Biochemist: A tyrosine flanked by nearby prolines stands out in a loop of our target, bacterial endonuclease V.

The target sequence is: MQPVIQHPWDVTPDDALEIQKHLAARVVKEDRLGPVARIAGIDVAYHKDNDTLIATVAVLDATTLEVIEQRALAGQASFPYVPGLFSFRELPPVIELLATLEQRPDLIICDGQGIAHPRRLGLASHLGVLFDVPTIGCGKTRFIGEHLPPPNQRGGVAALMDGDEQIGAALRTQDGTNPVYVSIGHNVTLETACKWVLAASPRFRLPETTRCADQHGRQFARQLSVPSSTPT

The starting nanobody is: EVQLVESGGGVVQPGGSLRLSCAASGFTLSSFIMYWYRQAAGIERELIATISRGGSTYYVDSVKGRFTISRDNSENTMYLQMNSLRAEDTGLYYCARFDHDTDRPLYWGQGTLVTVSS

Computed backbone of the complex, before any changes:
Amino acid sequence: MQPVIQHPWDVTPDDALEIQKHLAARVVKEDRLGPVARIAGIDVAYHKDNDTLIATVAVLDATTLEVIEQRALAGQASFPYVPGLFSFRELPPVIELLATLEQRPDLIICDGQGIAHPRRLGLASHLGVLFDVPTIGCGKTRFIGEHLPPPNQRGGVAALMDGDEQIGAALRTQDGTNPVYVSIGHNVTLETACKWVLAASPRFRLPETTRCADQHGRQFARQLSVPSSTPT
Amino acid sequence: EVQLVESGGGVVQPGGSLRLSCAASGFTLSSFIMYWYRQAAGIERELIATISRGGSTYYVDSVKGRFTISRDNSENTMYLQMNSLRAEDTGLYYCARFDHDTDRPLYWGQGTLVTVSS
Repeated sequence: MQPVIQHPWDVTPDDALEIQKHLAARVVKEDRLGPVARIAGIDVAYHKDNDTLIATVAVLDATTLEVIEQRALAGQASFPYVPGLFSFRELPPVIELLATLEQRPDLIICDGQGIAHPRRLGLASHLGVLFDVPTIGCGKTRFIGEHLPPPNQRGGVAALMDGDEQIGAALRTQDGTNPVYVSIGHNVTLETACKWVLAASPRFRLPETTRCADQHGRQFARQLSVPSSTPT
Repeated sequence: EVQLVESGGGVVQPGGSLRLSCAASGFTLSSFIMYWYRQAAGIERELIATISRGGSTYYVDSVKGRFTISRDNSENTMYLQMNSLRAEDTGLYYCARFDHDTDRPLYWGQGTLVTVSS
């Protein structure tokens, strides 16, 4: 799959902020998805010993949650580690990775934020706008915003607020576990996003899309690794 | 158990120099992305410098060419060398450790005060 929007990646942090503001205006907060047969998880991790990026995609059957395709690659990024701009490090290898897919996903769940972001363009929203594909942000922890505790039962939800604006939800995917942080990426409502994250999380706190991508990425990284005592 | 302790702040004249230290405990400093932030009175903390796990550095324009971030892995300590100090560099200086799950600095020191005055 190929992006429908192009922008430069080798830019200053100030230029990246302006790109985020421009692209944020293109986020669609309405359901623009057909039948969902395939869901994908995206994960980007760093090698334990150096700044090598491991980008991973796992495409699952939306009903059975079985993996039908998975890909990984190692990449490098020169963009600085500026909080709120990490998509400028992480998306270039993800774009390369998505170009290799044979099974096109109908929906992507990203390990990261969507509109729950200072400029309303977290990783999931940035990806979704670039490809014009339905995306959901599902973060392990809160980036910005405040919420009341969600109910302890699976499906318990609390609004994630930035002032008077709802930017996401704290969602209890399993009884008594820490919530996940769900936000619109692109082409979905928040209600649809929470529904899919919950459906993708039948047994564990994190969605199967995230878990499968993380597992494949760790396996791939072991095939690349030198012994843990060897720094870069 | 993660702890960061800044030191080396003080009073200095414009054009002077200071070296700040950030001693880390409870983790290996070189295994994480590390930050220097500063906070002037009445405003939010601002990023000033970053050092990656591989040692690559980044500086905001207001300090570029005057400040140098570095680390000594044997001492588990990060440094900020500040040269050609200006009145606008006055503030509380923090070191911070990046958190992969939140994509932001999450672990902070207590800060060390730098006052640049004539």

Structural biologist: That is the target's Tyr81. All structures and outcomes here are computed predictions, and real binding may differ. Every swap is in the nanobody, and each mutant is compared with the incumbent, the best design so far.

Biochemist: What does Tyr58→Trp/Asp103→Ala do?

Structural biologist: Tyr58, in CDR2, rests against target Pro13, Pro80 and Val82; Asp103, in CDR3, meets target Phe86 near the like-charged Glu90. The mutant scores far below the incumbent, with no reliable binding pose. Either swap could be responsible.

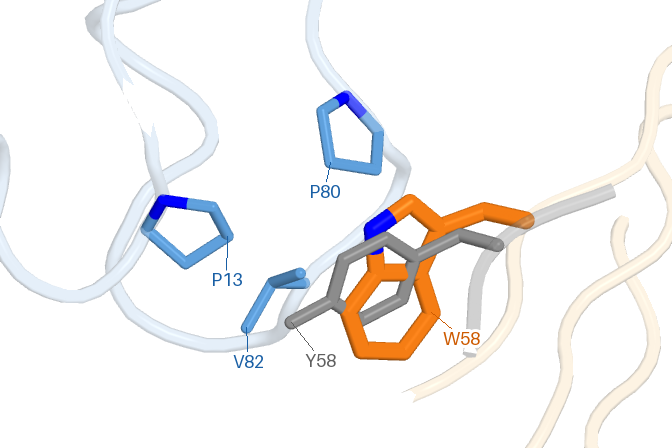
Tyr58→Trp beside target Pro13, Pro80 and Val82, with the old side chain gray, the new orange and target residues blue. Each close-up shows one of several predicted models, with close polar atoms joined by dashes; a bond that most other predictions lack is treated as absent in the text.

Biochemist: And Gly54→Pro/Asp101→Ser/Thr102→Lys/Arg104→Tyr?

Structural biologist: Gly54's backbone, in CDR2, hydrogen-bonds to target Asp51. In CDR3, Asp101 and Thr102 contact target Thr141, and Arg104 target Phe143. Predicted affinity hardly moves. The pose shifts and Lys102 forms a salt bridge with target Glu90, but the binder's Arg53 loses hydrogen bonds, so gains may cancel losses.

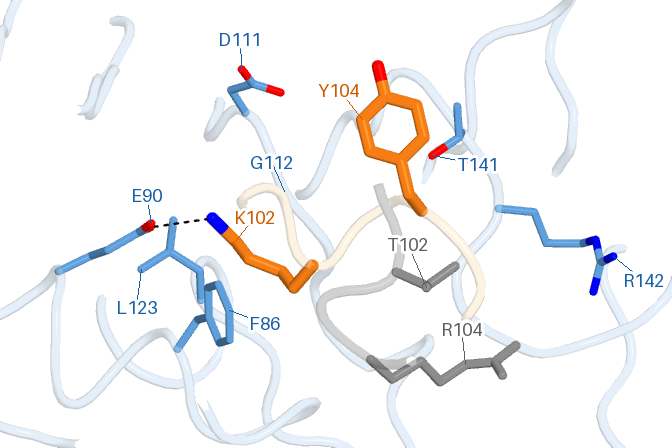
Arg104→Tyr/Thr102→Lys near target Glu90 and Thr141, with the old binder overlaid on the new pose.

Biochemist: What about Ile33→Thr?

Structural biologist: Ile33, in CDR1, leans on target Tyr81. The swap is predicted to be neutral. Threonine keeps that contact, perhaps because it branches similarly.

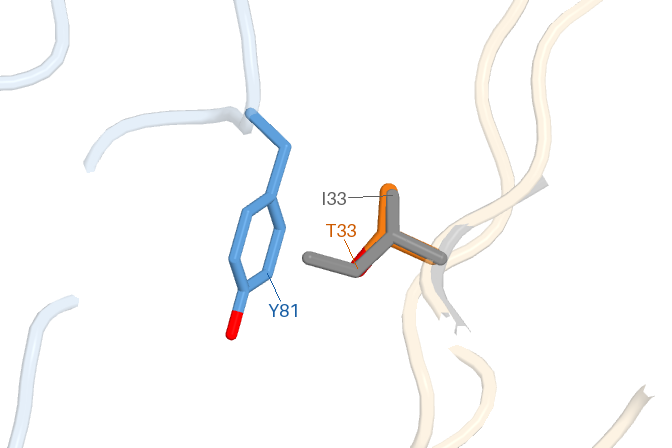
Ile33→Thr beside target Tyr81.

Biochemist: Tyr58→Asn?

Structural biologist: This replaces the ring lying against target Pro13, Pro80 and Val82. Predicted affinity decreases sharply, and the pose becomes uncertain. A short polar amide probably cannot cover that nonpolar patch.

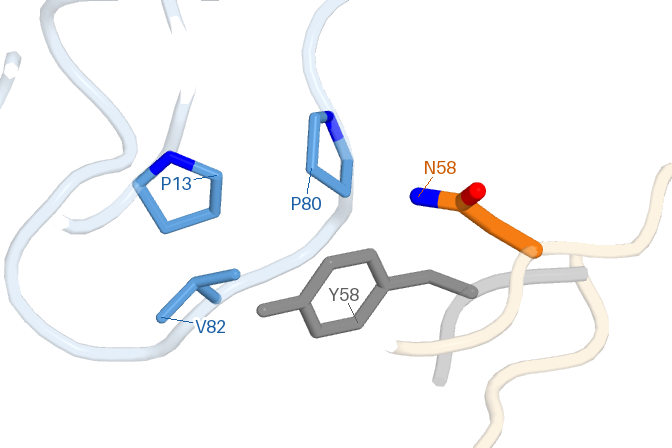
Tyr58→Asn with target Pro13, Pro80 and Val82.

Biochemist: How does Ser52→His/Arg53→Leu/Asp103→Phe/Arg104→Gln fare?

Structural biologist: In CDR2, Ser52 hydrogen-bonds to target Asp51, and Arg53 to the target backbone at His47, Lys48 and Asn50. The other two touch target Phe86 and Phe143. The mutant scores far lower and cannot be placed reliably. Lost hydrogen bonds may contribute, but no swap is isolated.

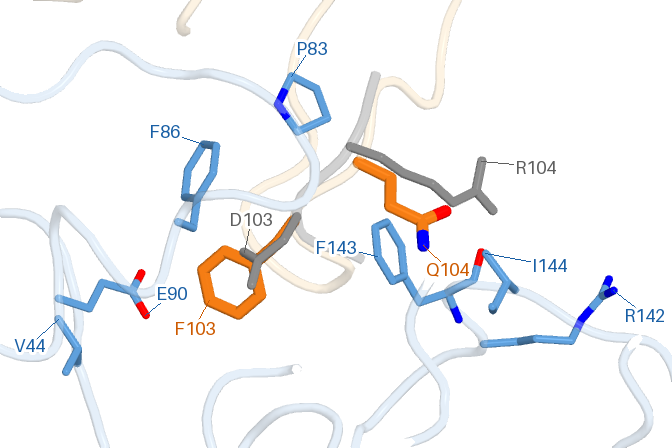
Asp103→Phe/Arg104→Gln overlaid on the earlier pose, near target Phe86 and Phe143.

Biochemist: And Tyr58→Ala?

Structural biologist: Only a methyl replaces the ring on target Pro13, Pro80 and Val82. This is predicted to be strongly deleterious, with no dependable pose. As with asparagine, lost ring packing is the likely cause.

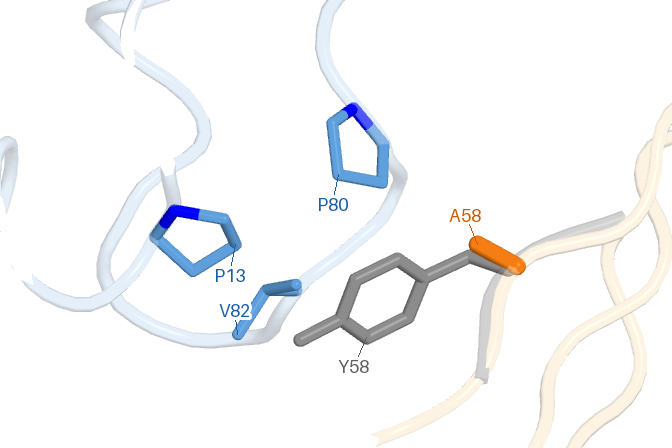
Tyr58→Ala overlaid on the earlier pose, near target Pro13, Pro80 and Val82.

Biochemist: Gly54→Ala/Asp103→Leu/Arg104→Lys/Pro105→Leu?

Structural biologist: The original residues contact target Asp51, Phe86, Phe143 and Pro83, respectively. Predicted affinity decreases greatly. The complex is too uncertain for contacts to explain why.

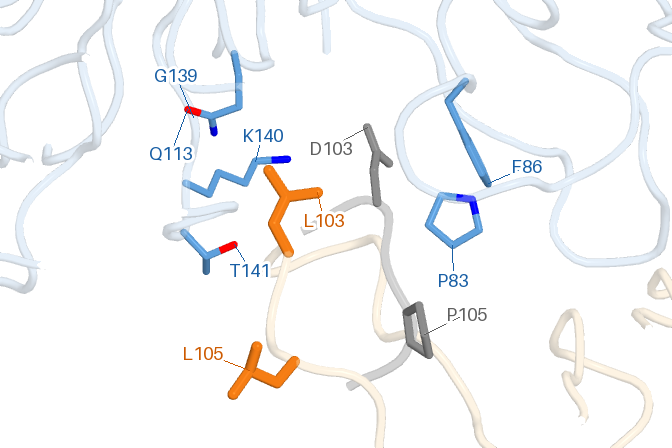
Asp103→Leu/Pro105→Leu overlaid on the earlier pose, near target Pro83 and Phe86.

Biochemist: What happens with Ile33→Leu/Tyr35→Phe/Tyr58→Trp/Asp103→Asn?

Structural biologist: Tyr35, in CDR1, hydrogen-bonds to target Tyr81's backbone and touches target Pro83. The others meet the target's Tyr81, proline-valine patch and Phe86. The mutant scores far below the incumbent, without a trustworthy pose. Tryptophan may be too bulky at 58, though it is never the only swap.

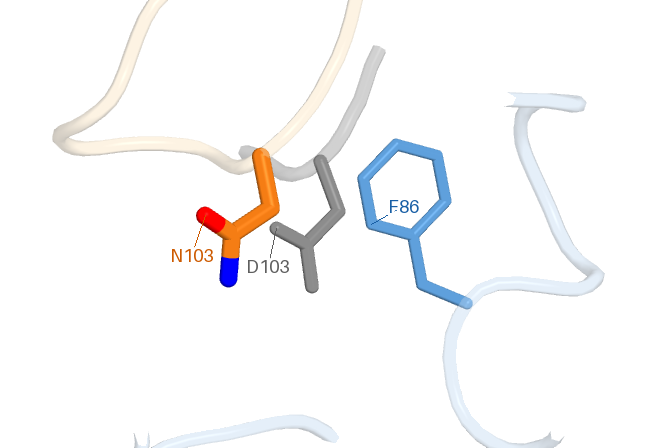
Asp103→Asn overlaid on the earlier pose, near target Phe86.

Biochemist: His100→Tyr?

Structural biologist: His100, in CDR3, only grazes target Tyr46. The mutant scores level with the incumbent. The larger ring settles against Tyr46, apparently adding little.

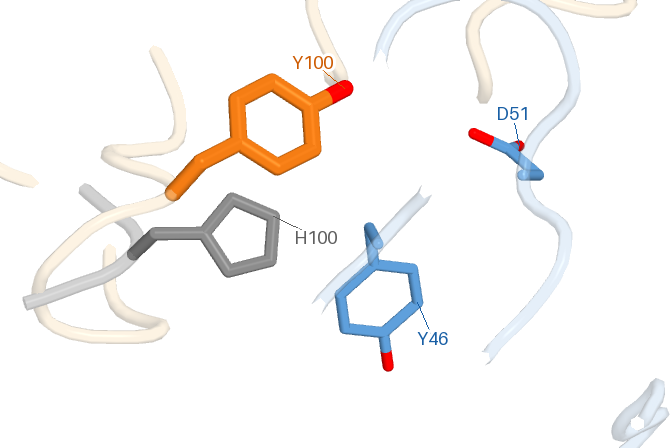
His100→Tyr with target Tyr46 and Asp51.

Biochemist: And Arg53→Gly/Arg104→Tyr?

Structural biologist: Arg53 bonds to the target backbone around Lys48, and Arg104 lies on target Phe143. Predicted affinity is essentially unchanged. Tyr104 keeps its contact, while new hydrogen bonds from Gly54 and Ser56 to target Asp49 and Asp51 may offset those lost.

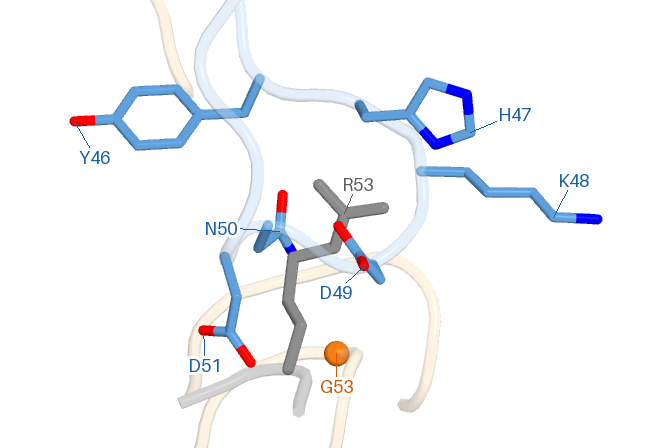
Arg53→Gly beside the target stretch from Tyr46 to Asp51.

Biochemist: What of Tyr35→Arg/Phe98→Tyr/His100→Val/Arg104→Tyr?

Structural biologist: Tyr35 meets target Tyr81 and Pro83; the CDR3 residues touch target Phe86, Tyr46 (lightly) and Phe143. The set is predicted to be highly deleterious, and no pose is convincing. Arginine's charge may suit the nonpolar Pro83 poorly, but that is conjecture.

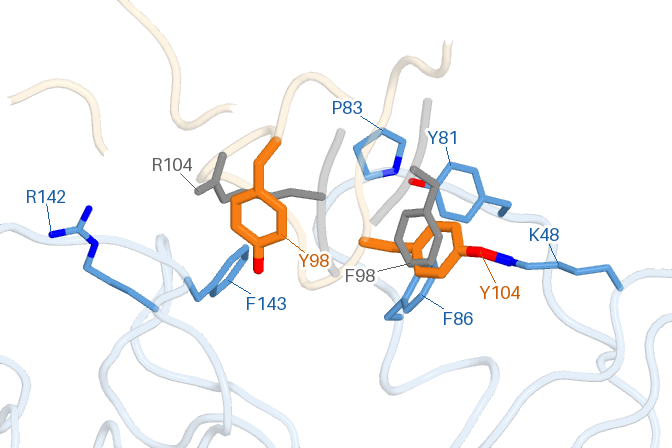
Arg104→Tyr/Phe98→Tyr with target Phe86 and Phe143.

Biochemist: Thr57→Ile/Arg104→Ala?

Structural biologist: Thr57, in CDR2, has no consistent target contact, while Arg104 touches target Phe143. This mutant scores above the starting design and becomes the incumbent. Ala104 still reaches Phe143, Ile57 stays off the target, and Asp101 gains contacts with target Lys140 and Thr141. Trimming the arginine may let CDR3 settle closer, but neither swap earns sole credit.

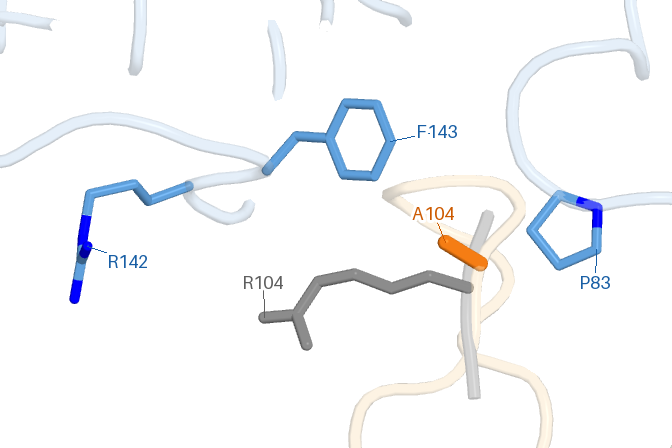
Arg104→Ala with target Pro83, Arg142 and Phe143.

Biochemist: What about Arg53→Ser?

Structural biologist: In this incumbent, Arg53 hydrogen-bonds to the backbone of target His47. Predicted affinity increases greatly, and the swap is kept. Serine bonds to the target backbone at both His47 and Asn50. Its short side chain probably fits this stretch with less flexibility to lose.

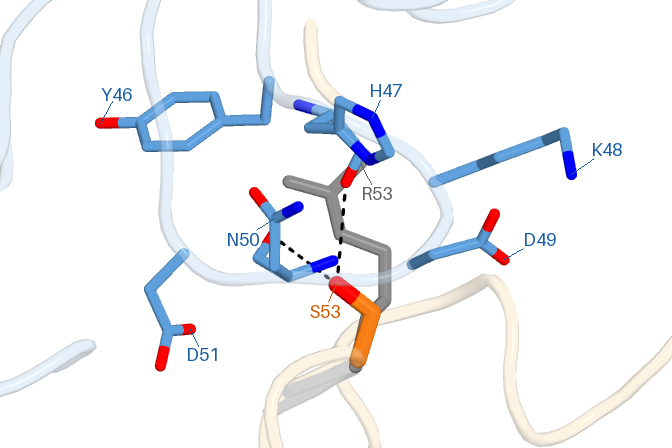
Arg53→Ser with target His47, Lys48 and Asn50.

Biochemist: And Gly54→Ser/Phe98→Gly/Asp101→Ser/Leu106→Asp?

Structural biologist: Gly54 now skims target Asp49 to Asp51. In CDR3, Phe98 touches target Phe86, Asp101 forms a salt bridge with target Lys140, and Leu106 meets target Thr141. The combination is predicted to be beneficial and becomes the incumbent.

The pose shifts: Ser54 hydrogen-bonds to target Asp51, Thr50 engages target Tyr81, and His100 rests on target Tyr46. Gly98 and Asp106 make no lasting contact, Ser101 hardly any, and Ser52 and Ser53 lose some hydrogen bonds. The new seating may outweigh those losses, though no single swap can be credited.

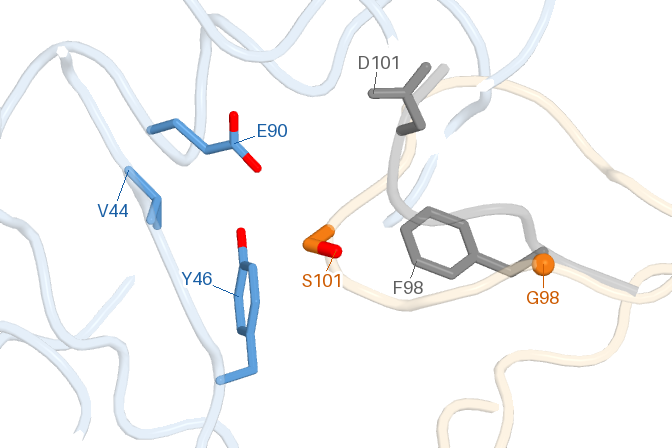
Asp101→Ser/Phe98→Gly near target Val44, Tyr46 and Glu90, with the old binder overlaid on the new pose.

Biochemist: How does Ser54→Gly/Ser56→Asn/Gly98→Phe/Asp99→Asn fare?

Structural biologist: Both serines hydrogen-bond to target Asp51; Gly98 has no steady partner, and Asp99 brushes target Phe86. The mutant scores far below the incumbent. Phe98 regains Phe86 and Asn56 still bonds to Asp51, but the pose moves, separating Thr50 from target Tyr81 and breaking Ser53's bond to target Lys48. Those contacts may matter more than the recovered packing.

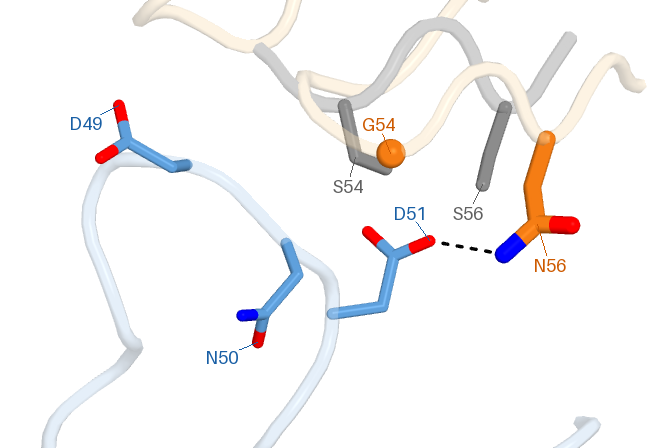
Ser54→Gly/Ser56→Asn with target Asp49, Asn50 and Asp51.

Biochemist: Tyr35→Phe?

Structural biologist: Tyr35 now sits against target Pro83. Predicted affinity decreases steeply. Phenylalanine keeps that packing, so the hydroxyl seems important, although the contacts do not show why.

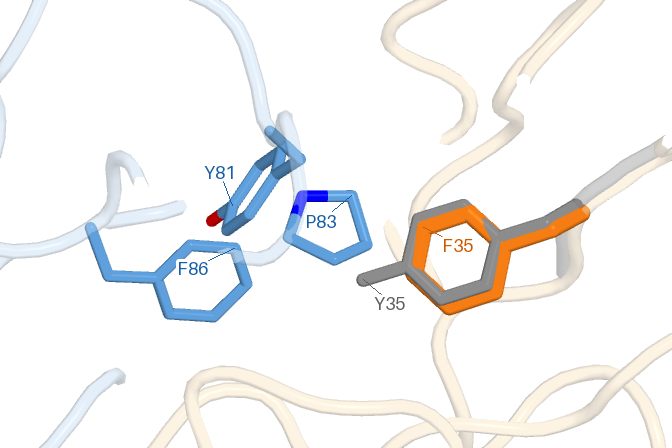
Tyr35→Phe with target Tyr81, Pro83 and Phe86.

Biochemist: Which design comes out best?

Structural biologist: The one carrying Arg53→Ser/Gly54→Ser/Thr57→Ile/Phe98→Gly/Asp101→Ser/Arg104→Ala/Leu106→Asp. It scores far above the start, with a confidently predicted interface.

Its sequence is: EVQLVESGGGVVQPGGSLRLSCAASGFTLSSFIMYWYRQAAGIERELIATISSSGSIYYVDSVKGRFTISRDNSENTMYLQMNSLRAEDTGLYYCARGDHSTDAPDYWGQGTLVTVSS

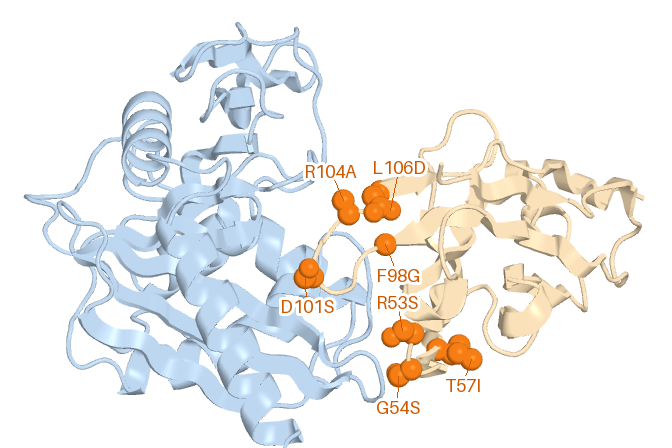
The whole final complex, with the target pale blue, the binder pale orange and side chains differing from the start as orange spheres.

Biochemist: So what does this target want from a binder?

Structural biologist: The predictions favor covering the target loop around Tyr81 with rings and nonpolar groups: binder Tyr58 on target Pro13, Pro80 and Val82, Leu47 on Val82, Tyr35 and Pro105 on Pro83, and Ile33 and Thr50 on Tyr81 itself.

They also favor small hydrogen-bonding side chains in CDR2, with serines at 53, 54 and 56 facing the target's Lys48 backbone and Asp51. In CDR3, His100 meets target Tyr46, alanine suffices at 104, and Asp103 bonds to the target backbone from Gly84 to Phe86.

They disfavor shrinking Tyr58 or removing Tyr35's hydroxyl. Replacing Asp103 also looks risky: every mutant that does so scores far lower, although each carries other swaps too.